The target is the glycine cleavage system H protein from Vagococcus: MTFPKELTYTADHEWIKFSDEGKTALIGITEFAQSQLGDIVYIGLPEVDETVSAEDSIADIESVKSVSDIFTPVSGTVSKINEELEESPELVNSDPYGAWLFEISDITEVQAETLSAAEYEKLVAEEE

The starting design is a 70-residue minibinder: SLERELADRIFEENLAIARRLLRIYNDEIRARIEAEGGGSEKERRERVRREQRAETSRILSEIIAAYEAQ

Folding the sequences together gives this model.
């Protein structure tokens, strides 16, 4: 199981890839999260130009096992959604770190609790 | 066993079909709610997600029930 070092993580199993300037971020779910969900059938993505606040539920994923809410770890504006996931939600299973869900721009806040790759790896190890 | 292998293959085929059907239904749900209008943009998006999730759950329930019947 991989934990890319360049990413920031949350206890809710989201990953965050900040731009170099920290003003935009891509959001997805981790390899661990998709393994726990199983085969993904549906992903509900937010609307472009939607204003969101950190810790809001703005997307959701349904698998053969369960439904999971996806929270934004940052406050800002939804600038992009990964439209490929509307046709091929299983990409999150096969390529979780390439299958970003949405991009947030004009970031005004990052949630207080985030994890480095090492901290997230420890969290996953304790949950197994 | 051959019976389990067949059941697993049928489940995978039904899941592939479900993904294709859900793309069509979810596009239609979104288009209908957009055409109806009403409410705020946020309220319309919530309606879309709620209806799309309900349709997904309905289809998954059928596939899971068929697999469990073996």
């Amino acid at each position: 199981m991989t934990f890319p070092k360049e990413l920031t993580y949350t206890a809710d199993h989201e990953w965050i890839k900040f731009s170099d300037e920290g003003k935009t971020a891509l959001i997805g779910i981790t390899e661990f999260a998709q393994s726990q969900l199983g085969d993904i059938v549906y992903i509900g993505l937010p609307e472009v130009d939607e204003t969101v606040s950190a810790e809001d539920s703005i997307a959701d994923i349904e698998s053969v096992k369960s439904v999971s809410d996806i929270f934004t770890p940052v406050s800002g504006t939804v600038s992009k959604i990964n439209e490929e996931l509307e046709e091929s939600p299983e990409l999150v299973n096969s390529d979780p770190y390439g299958a970003w869900l949405f991009e947030i721009s004009d970031i005004t806040e990052v949630q207080a609790e985030t994890l480095s790759a090492a901290e997230y790896e420890k969290l996953v190890a304790e949950e197994e | 066993s051959l019976e389990r292998e067949l059941a697993d293959r049928i489940f995978e085929e039904n899941l592939a079909i479900a993904r294709r059907l859900l793309r069509i239904y979810n596009d239609e749900i979104r288009a209908r709610i957009e055409a109806e209008g009403g409410g705020s943009e946020k309220e319309r998006r919530e309606r879309v997600r709620r209806e799309q999730r309900a349709e997904t759950s309905r289809i998954l329930s059928e596939i899971i029930a068929a697999y469990e019947a073996q």

The site lies across several of the target's strands, with neighboring loops and a short helical stretch. Val41, Tyr42 and Val64 offer a hydrophobic surface, surrounded by acidic residues including Asp39, Glu50, Asp60, Glu62, Asp69, Glu87 and Glu90. All structures and outcomes here are computed, with nothing measured in a lab.

The first mutant is Glu41Ala, in the second of the binder's two helices. The starting design cannot be placed reliably on the target, so what this glutamate touches is unknown. The mutation is expected to help and is carried forward. The binder now takes a defined position, yet its Ala41 makes no consistent contact with the target, so the contacts do not explain the gain.

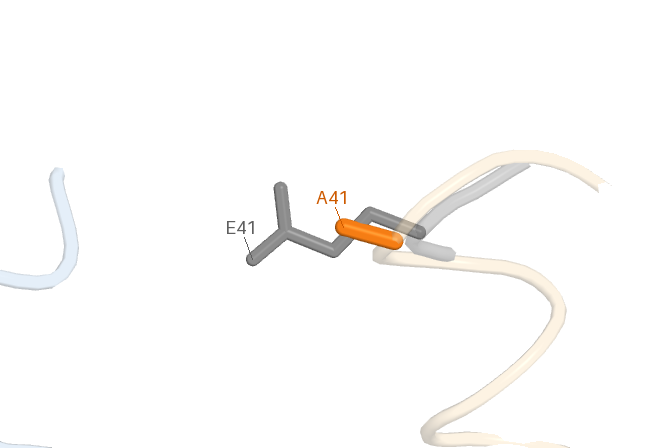
Glu41Ala, with the old binder laid onto the new pose, the old side chain gray and the new one orange; target residues, blue in other close-ups, are too distant to draw. The close-ups each come from a single predicted structure, whose polar contacts are dashed; the text goes by what most predictions agree on, which may be fewer bonds.

Gln52Phe replaces a binder glutamine in helix 2 that rests against the target's Tyr42. The modelled interaction gets weaker, and the glutamine stays. Phe52 touches target Tyr42 and Glu62, and binder Asn26 gains a hydrogen bond to Tyr42, but the binder's Leu15, Arg30 and Arg45 lose their respective contacts with Val64, Glu47 and Glu50. A bulky, nonpolar ring may fit poorly beside this acidic patch.

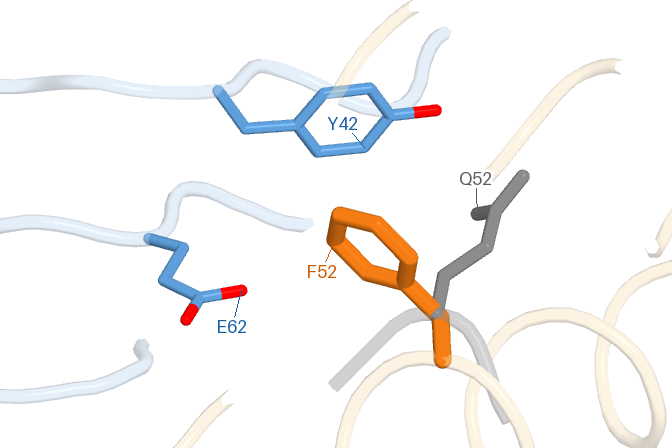
Gln52Phe with the target's Tyr42 and Glu62.

Glu12Gln/Gln52Glu changes the same glutamine beside Tyr42, along with a helix 1 glutamate lying near the like-charged target Asp39. The calculation favors the pair, which joins Ala41 in the best design so far. Gln12 hydrogen-bonds to Asp39, while Glu52 and binder Arg30 both hydrogen-bond to Tyr42, the arginine giving up its salt bridge to target Glu47. Relief of repulsion at Asp39 may outweigh the new acid near target Asp60, though neither mutation is tested alone.

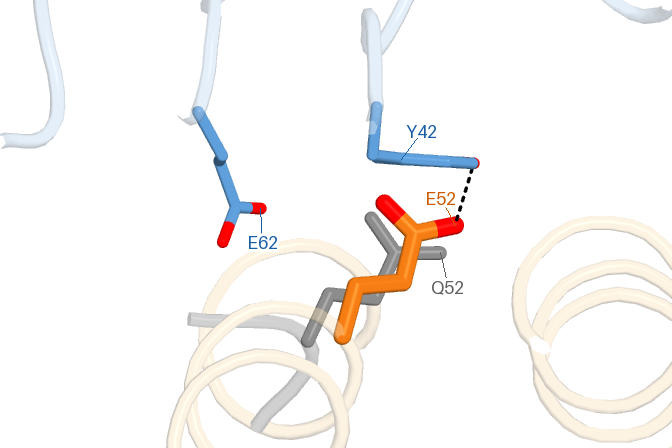
Gln52Glu with the target's Tyr42 and Glu62.

Tyr25Met alters a helix 1 residue that has no lasting contact with the target. It is predicted to diminish binding sharply, leaving no reliable pose, and is set aside. Interface contacts do not account for this; the tyrosine may instead support the binder's own fold.

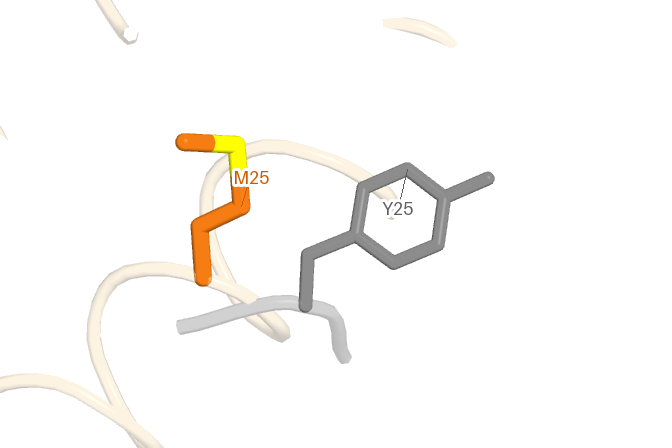
Tyr25Met, with no target residue near enough to draw.

Arg23Asp/Arg49Thr replaces an arginine on each binder helix. Arg23 lies against target Glu86 and forms a salt bridge with Glu87, while Arg49 hydrogen-bonds to target Ser57, backbone included, and touches Ala59. The pair is computed to be highly unfavorable, and the binder's placement becomes uncertain. Losing two positive charges and adding a negative one probably suits this acidic surface badly.

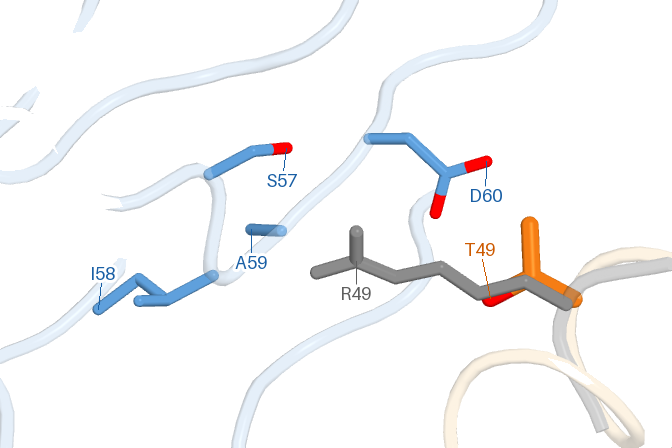
Arg49Thr laid onto the earlier pose, beside target residues Ser57 to Asp60.

Asn26Asp puts a charge on a helix 1 side chain that leans on the target's Tyr42. This is expected to hurt a great deal, and no dependable pose remains. The two side chains are almost the same shape, so the likely cause is the negative charge or the loss of the amide as a hydrogen-bond donor.

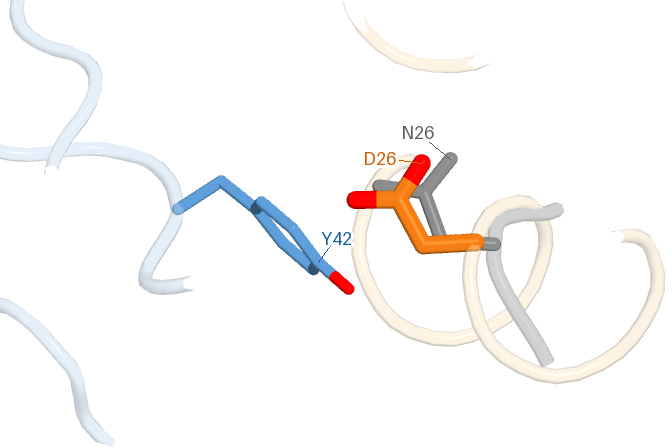
Asn26Asp laid onto the earlier pose, beside the target's Tyr42.

Arg19Met/Leu60Ala changes two binder residues that meet the target's Val41. Arg19 also hydrogen-bonds to the backbone of Ile40, touches Pro89 and pairs with Glu90, while Leu60 also reaches Val64. The modelled interaction gets much weaker, and the binder has no clear position. Methionine cannot replace arginine's polar bonds, and alanine covers less hydrophobic surface than leucine, so either loss could be responsible.

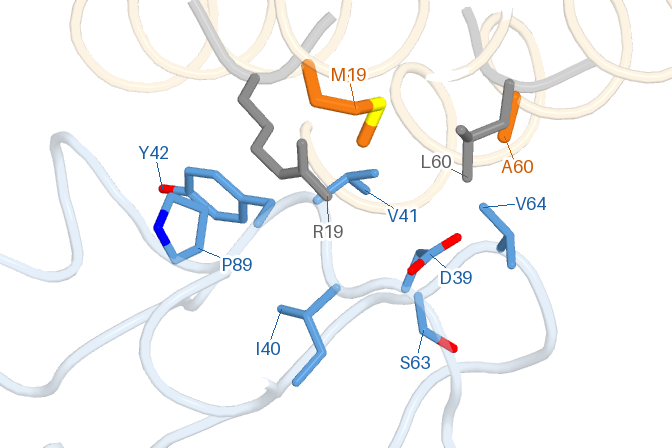
Arg19Met/Leu60Ala laid onto the earlier pose, with target residues including Ile40, Val41, Val64 and Pro89.

Arg49Pro changes only the binder arginine that contacts target Ser57 and Ala59. It is strongly disfavored by the calculation, which yields no trustworthy pose. Proline removes the charge and also lacks the backbone NH that a helix uses, so distortion of helix 2 may add to the lost contacts.

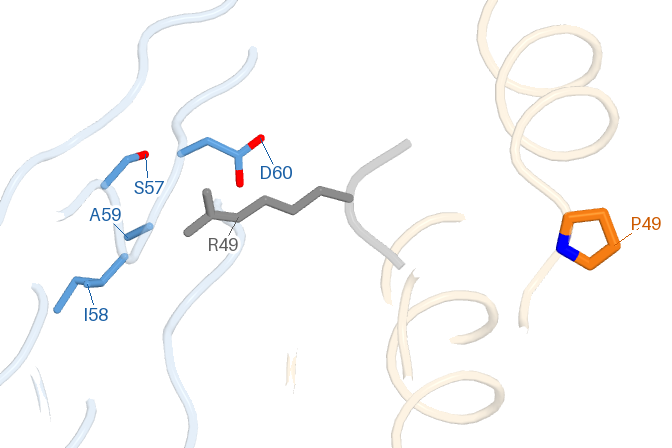
Arg49Pro laid onto the earlier pose, beside target residues Ser57 to Asp60.

In Gln12Glu/Arg53Pro, the binder exchanges the glutamine bonded to target Asp39 and an arginine that bridges to Asp60 and Asp69 while resting on Val67. The combination is predicted to diminish binding greatly, with no settled placement. Renewed repulsion at Asp39, lost salt bridges and a proline within a helix could all contribute.

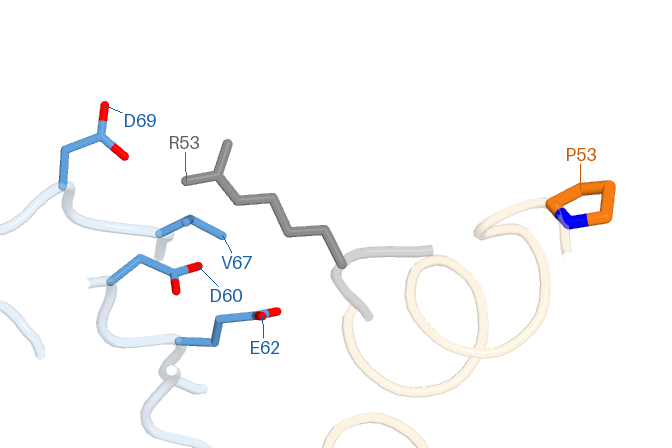
Arg53Pro laid onto the earlier pose, with the target's Asp60, Glu62, Val67 and Asp69.

Arg20Glu/Arg53Tyr replaces that same partner of Asp60 and Asp69, together with binder Arg20, which makes no regular target contact. The result is computed to be very unfavorable, and the pose is again uncertain. Tyrosine fits a helix better than proline but forms no salt bridges, and the charge reversal at position 20 may reduce the overall attraction to the target.

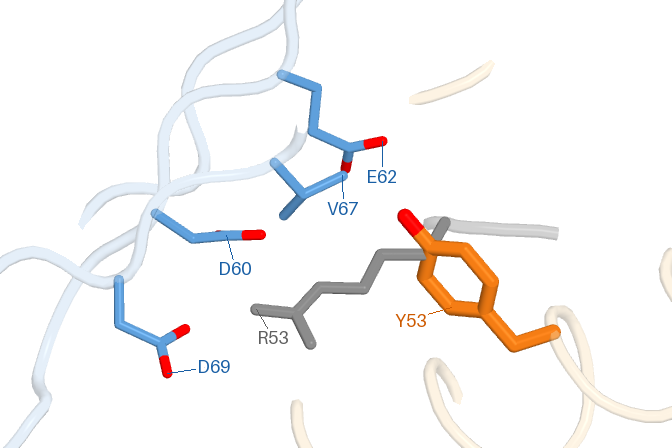
Arg53Tyr laid onto the earlier pose, with the target's Asp60, Glu62, Val67 and Asp69.

Leu22Met/Arg45Lys alters a binder leucine seated on target Val41 and Tyr42 and an arginine paired with target Glu50. The modelled interaction becomes far weaker. Met22 keeps only Tyr42, Lys45 just grazes Glu50, and binder Asn26 and Arg30 lose their contacts with Tyr42. Helix 2 gains some packing, but a looser fit along helix 1 or the missing salt bridge may matter more.

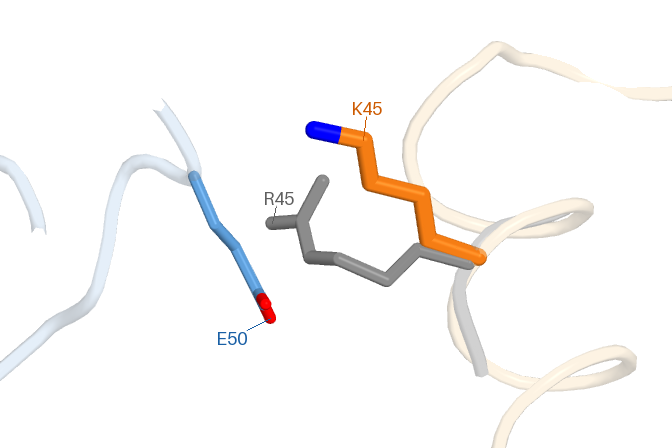
Arg45Lys near the target's Glu50, with the old binder laid onto the new pose.

Leu15Tyr/Arg53Lys changes the binder leucine lying against target Asp39 and Val64, and the arginine that pairs with Asp60 and Asp69. The calculation heavily disfavors this mutant and cannot place it reliably. Tyrosine may be too large for the leucine's space, and lysine, although positive, is less able than arginine to engage two carboxylates at once.

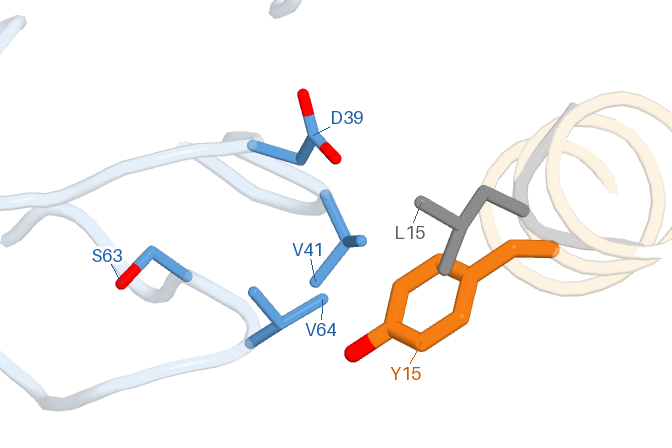
Leu15Tyr laid onto the earlier pose, with the target's Asp39, Val41, Ser63 and Val64.

Arg53Phe/Leu60Gln acts on helix 2, where the arginine meets the two target aspartates and the leucine covers Val41 and Val64. Together they are expected to hurt severely, and no clear pose emerges. Both plausibly mismatch their surroundings, setting a nonpolar ring against acids and a polar amide against valines.

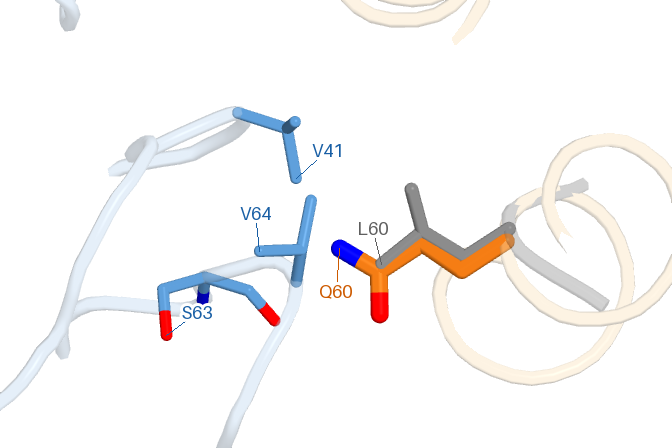
Leu60Gln laid onto the earlier pose, with the target's Val41, Ser63 and Val64.

Arg23Asp, now alone, reverses the binder charge facing target Glu86 and Glu87. It is predicted to diminish binding by a wide margin. Asp23 finds no stable partner and the binder shifts, with Gln12 losing target Asp39 and Leu15 moving from Asp39 and Val64 to Val41. Repulsion from the two glutamates is the likely cause, and could by itself account for the earlier result with Arg49Thr.

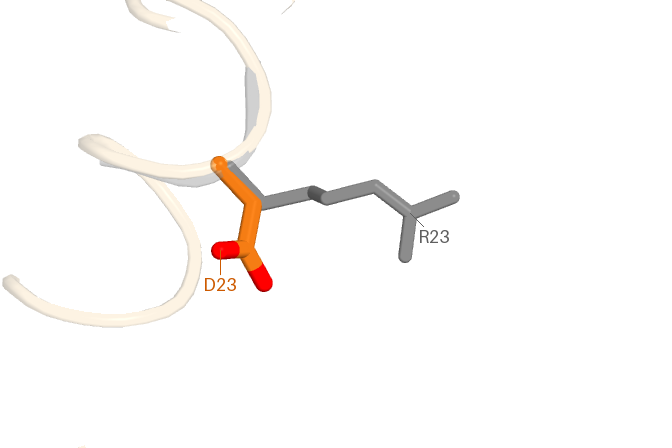
Arg23Asp, with the old binder laid onto the new pose and no target residue near enough to draw.

Leu15Phe/Arg49Lys replaces the binder's contacts with Asp39 and Val64 on one helix and with Ser57 and Ala59 on the other. This mutant is computed to be strongly unfavorable and has no dependable placement. The ring may crowd position 15, or lysine may fail to reproduce arginine's hydrogen bonds; the pairing leaves this open.

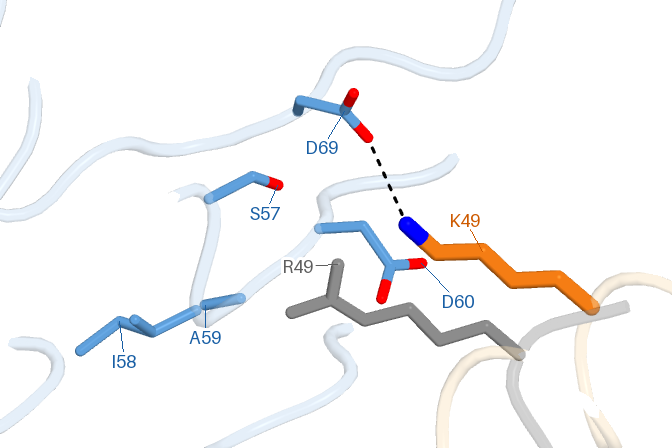
Arg49Lys with target residues Ser57 to Asp60 and Asp69.

Asn26Leu/Arg30Ala changes two helix 1 neighbors of the target's Tyr42, the first resting on it and the second hydrogen-bonding to it. The modelled interaction weakens greatly, so the best design so far remains Glu12Gln/Glu41Ala/Gln52Glu. Leu26 still touches Tyr42, but Ala30 has no steady partner, and binder Leu22 comes away from Val41 and Tyr42. That disturbed packing, or the lost positive charge, may explain the drop.

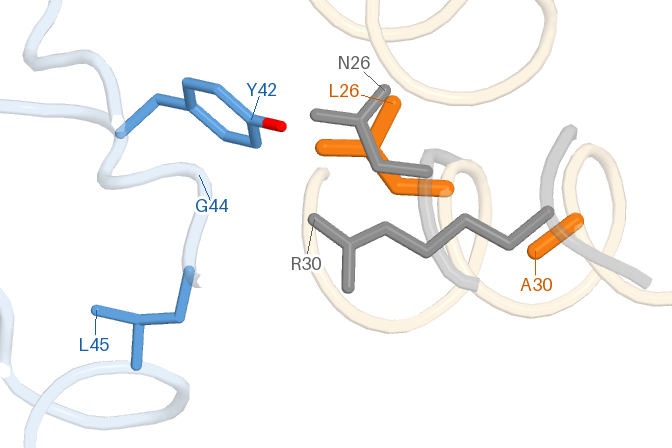
Asn26Leu/Arg30Ala with the target's Tyr42, Gly44 and Leu45.

Arg30Lys/Glu52Arg replaces two binder residues that hydrogen-bond to Tyr42, with Glu52 also sitting near the negative charge of target Asp60. The pair is predicted to boost binding greatly and is kept. Arg52 still lies on Tyr42 and forms salt bridges with Asp60 and Glu62, while Lys30 makes no consistent contact. Binder Asn26 gains a hydrogen bond to Tyr42, and Arg49 lets go of Ser57. Turning repulsion into attraction at position 52 is a plausible reason, although no mutant separates the two changes.

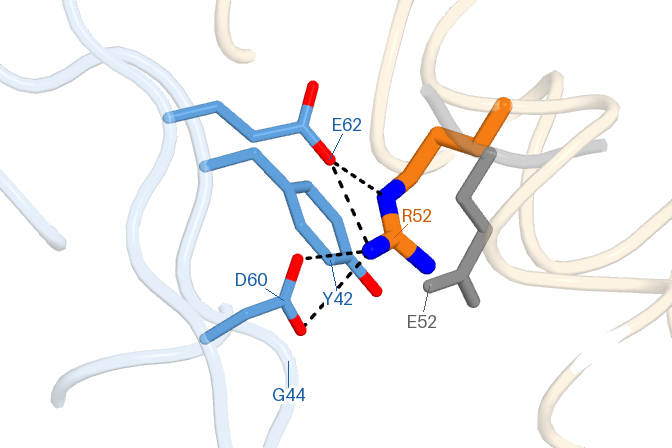
Glu52Arg with the target's Tyr42, Gly44, Asp60 and Glu62.

The best design overall is Glu12Gln/Arg30Lys/Glu41Ala/Gln52Arg, which has a confidently predicted interface and is strongly favored over the start: SLERELADRIFQENLAIARRLLRIYNDEIKARIEAEGGGSAKERRERVRRERRAETSRILSEIIAAYEAQ

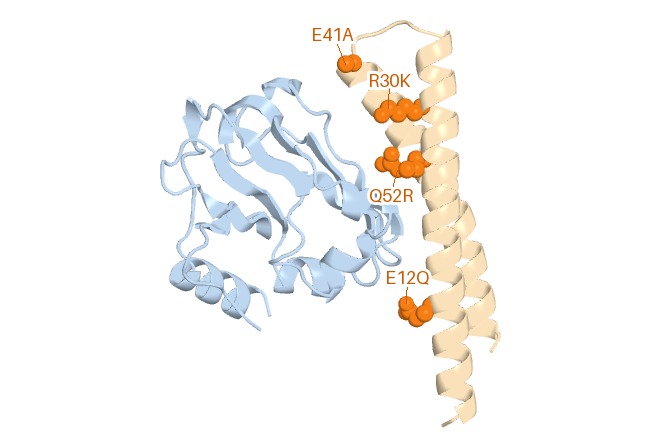
The whole final complex, with the target pale blue, the binder pale orange and side chains that differ from the start as orange spheres.

The predictions favor a binder with a compact hydrophobic center bordered by positive charge. Leucines at binder positions 15, 22 and 60 cover the target's Val41, Tyr42 and Val64. Arginines at 19, 23 and 45 pair with target Glu90, Glu87 and Glu50 respectively, and those at 49, 52 and 53 share the cluster of Asp60, Glu62 and Asp69. Neutral polar side chains complete the interface, with binder Gln12, Asn26 and Thr56 hydrogen-bonding to Asp39, Tyr42 and Glu62.

Single mutants argue against aspartate at binder positions 23 or 26, phenylalanine at 52, proline at 49 and methionine in place of Tyr25, even though that tyrosine has no steady target contact. The evidence for keeping the three leucines and Arg19, Arg45 and Arg53 comes from double mutants and is less specific, but it suggests caution even with swaps as mild as leucine to methionine or arginine to lysine at those positions.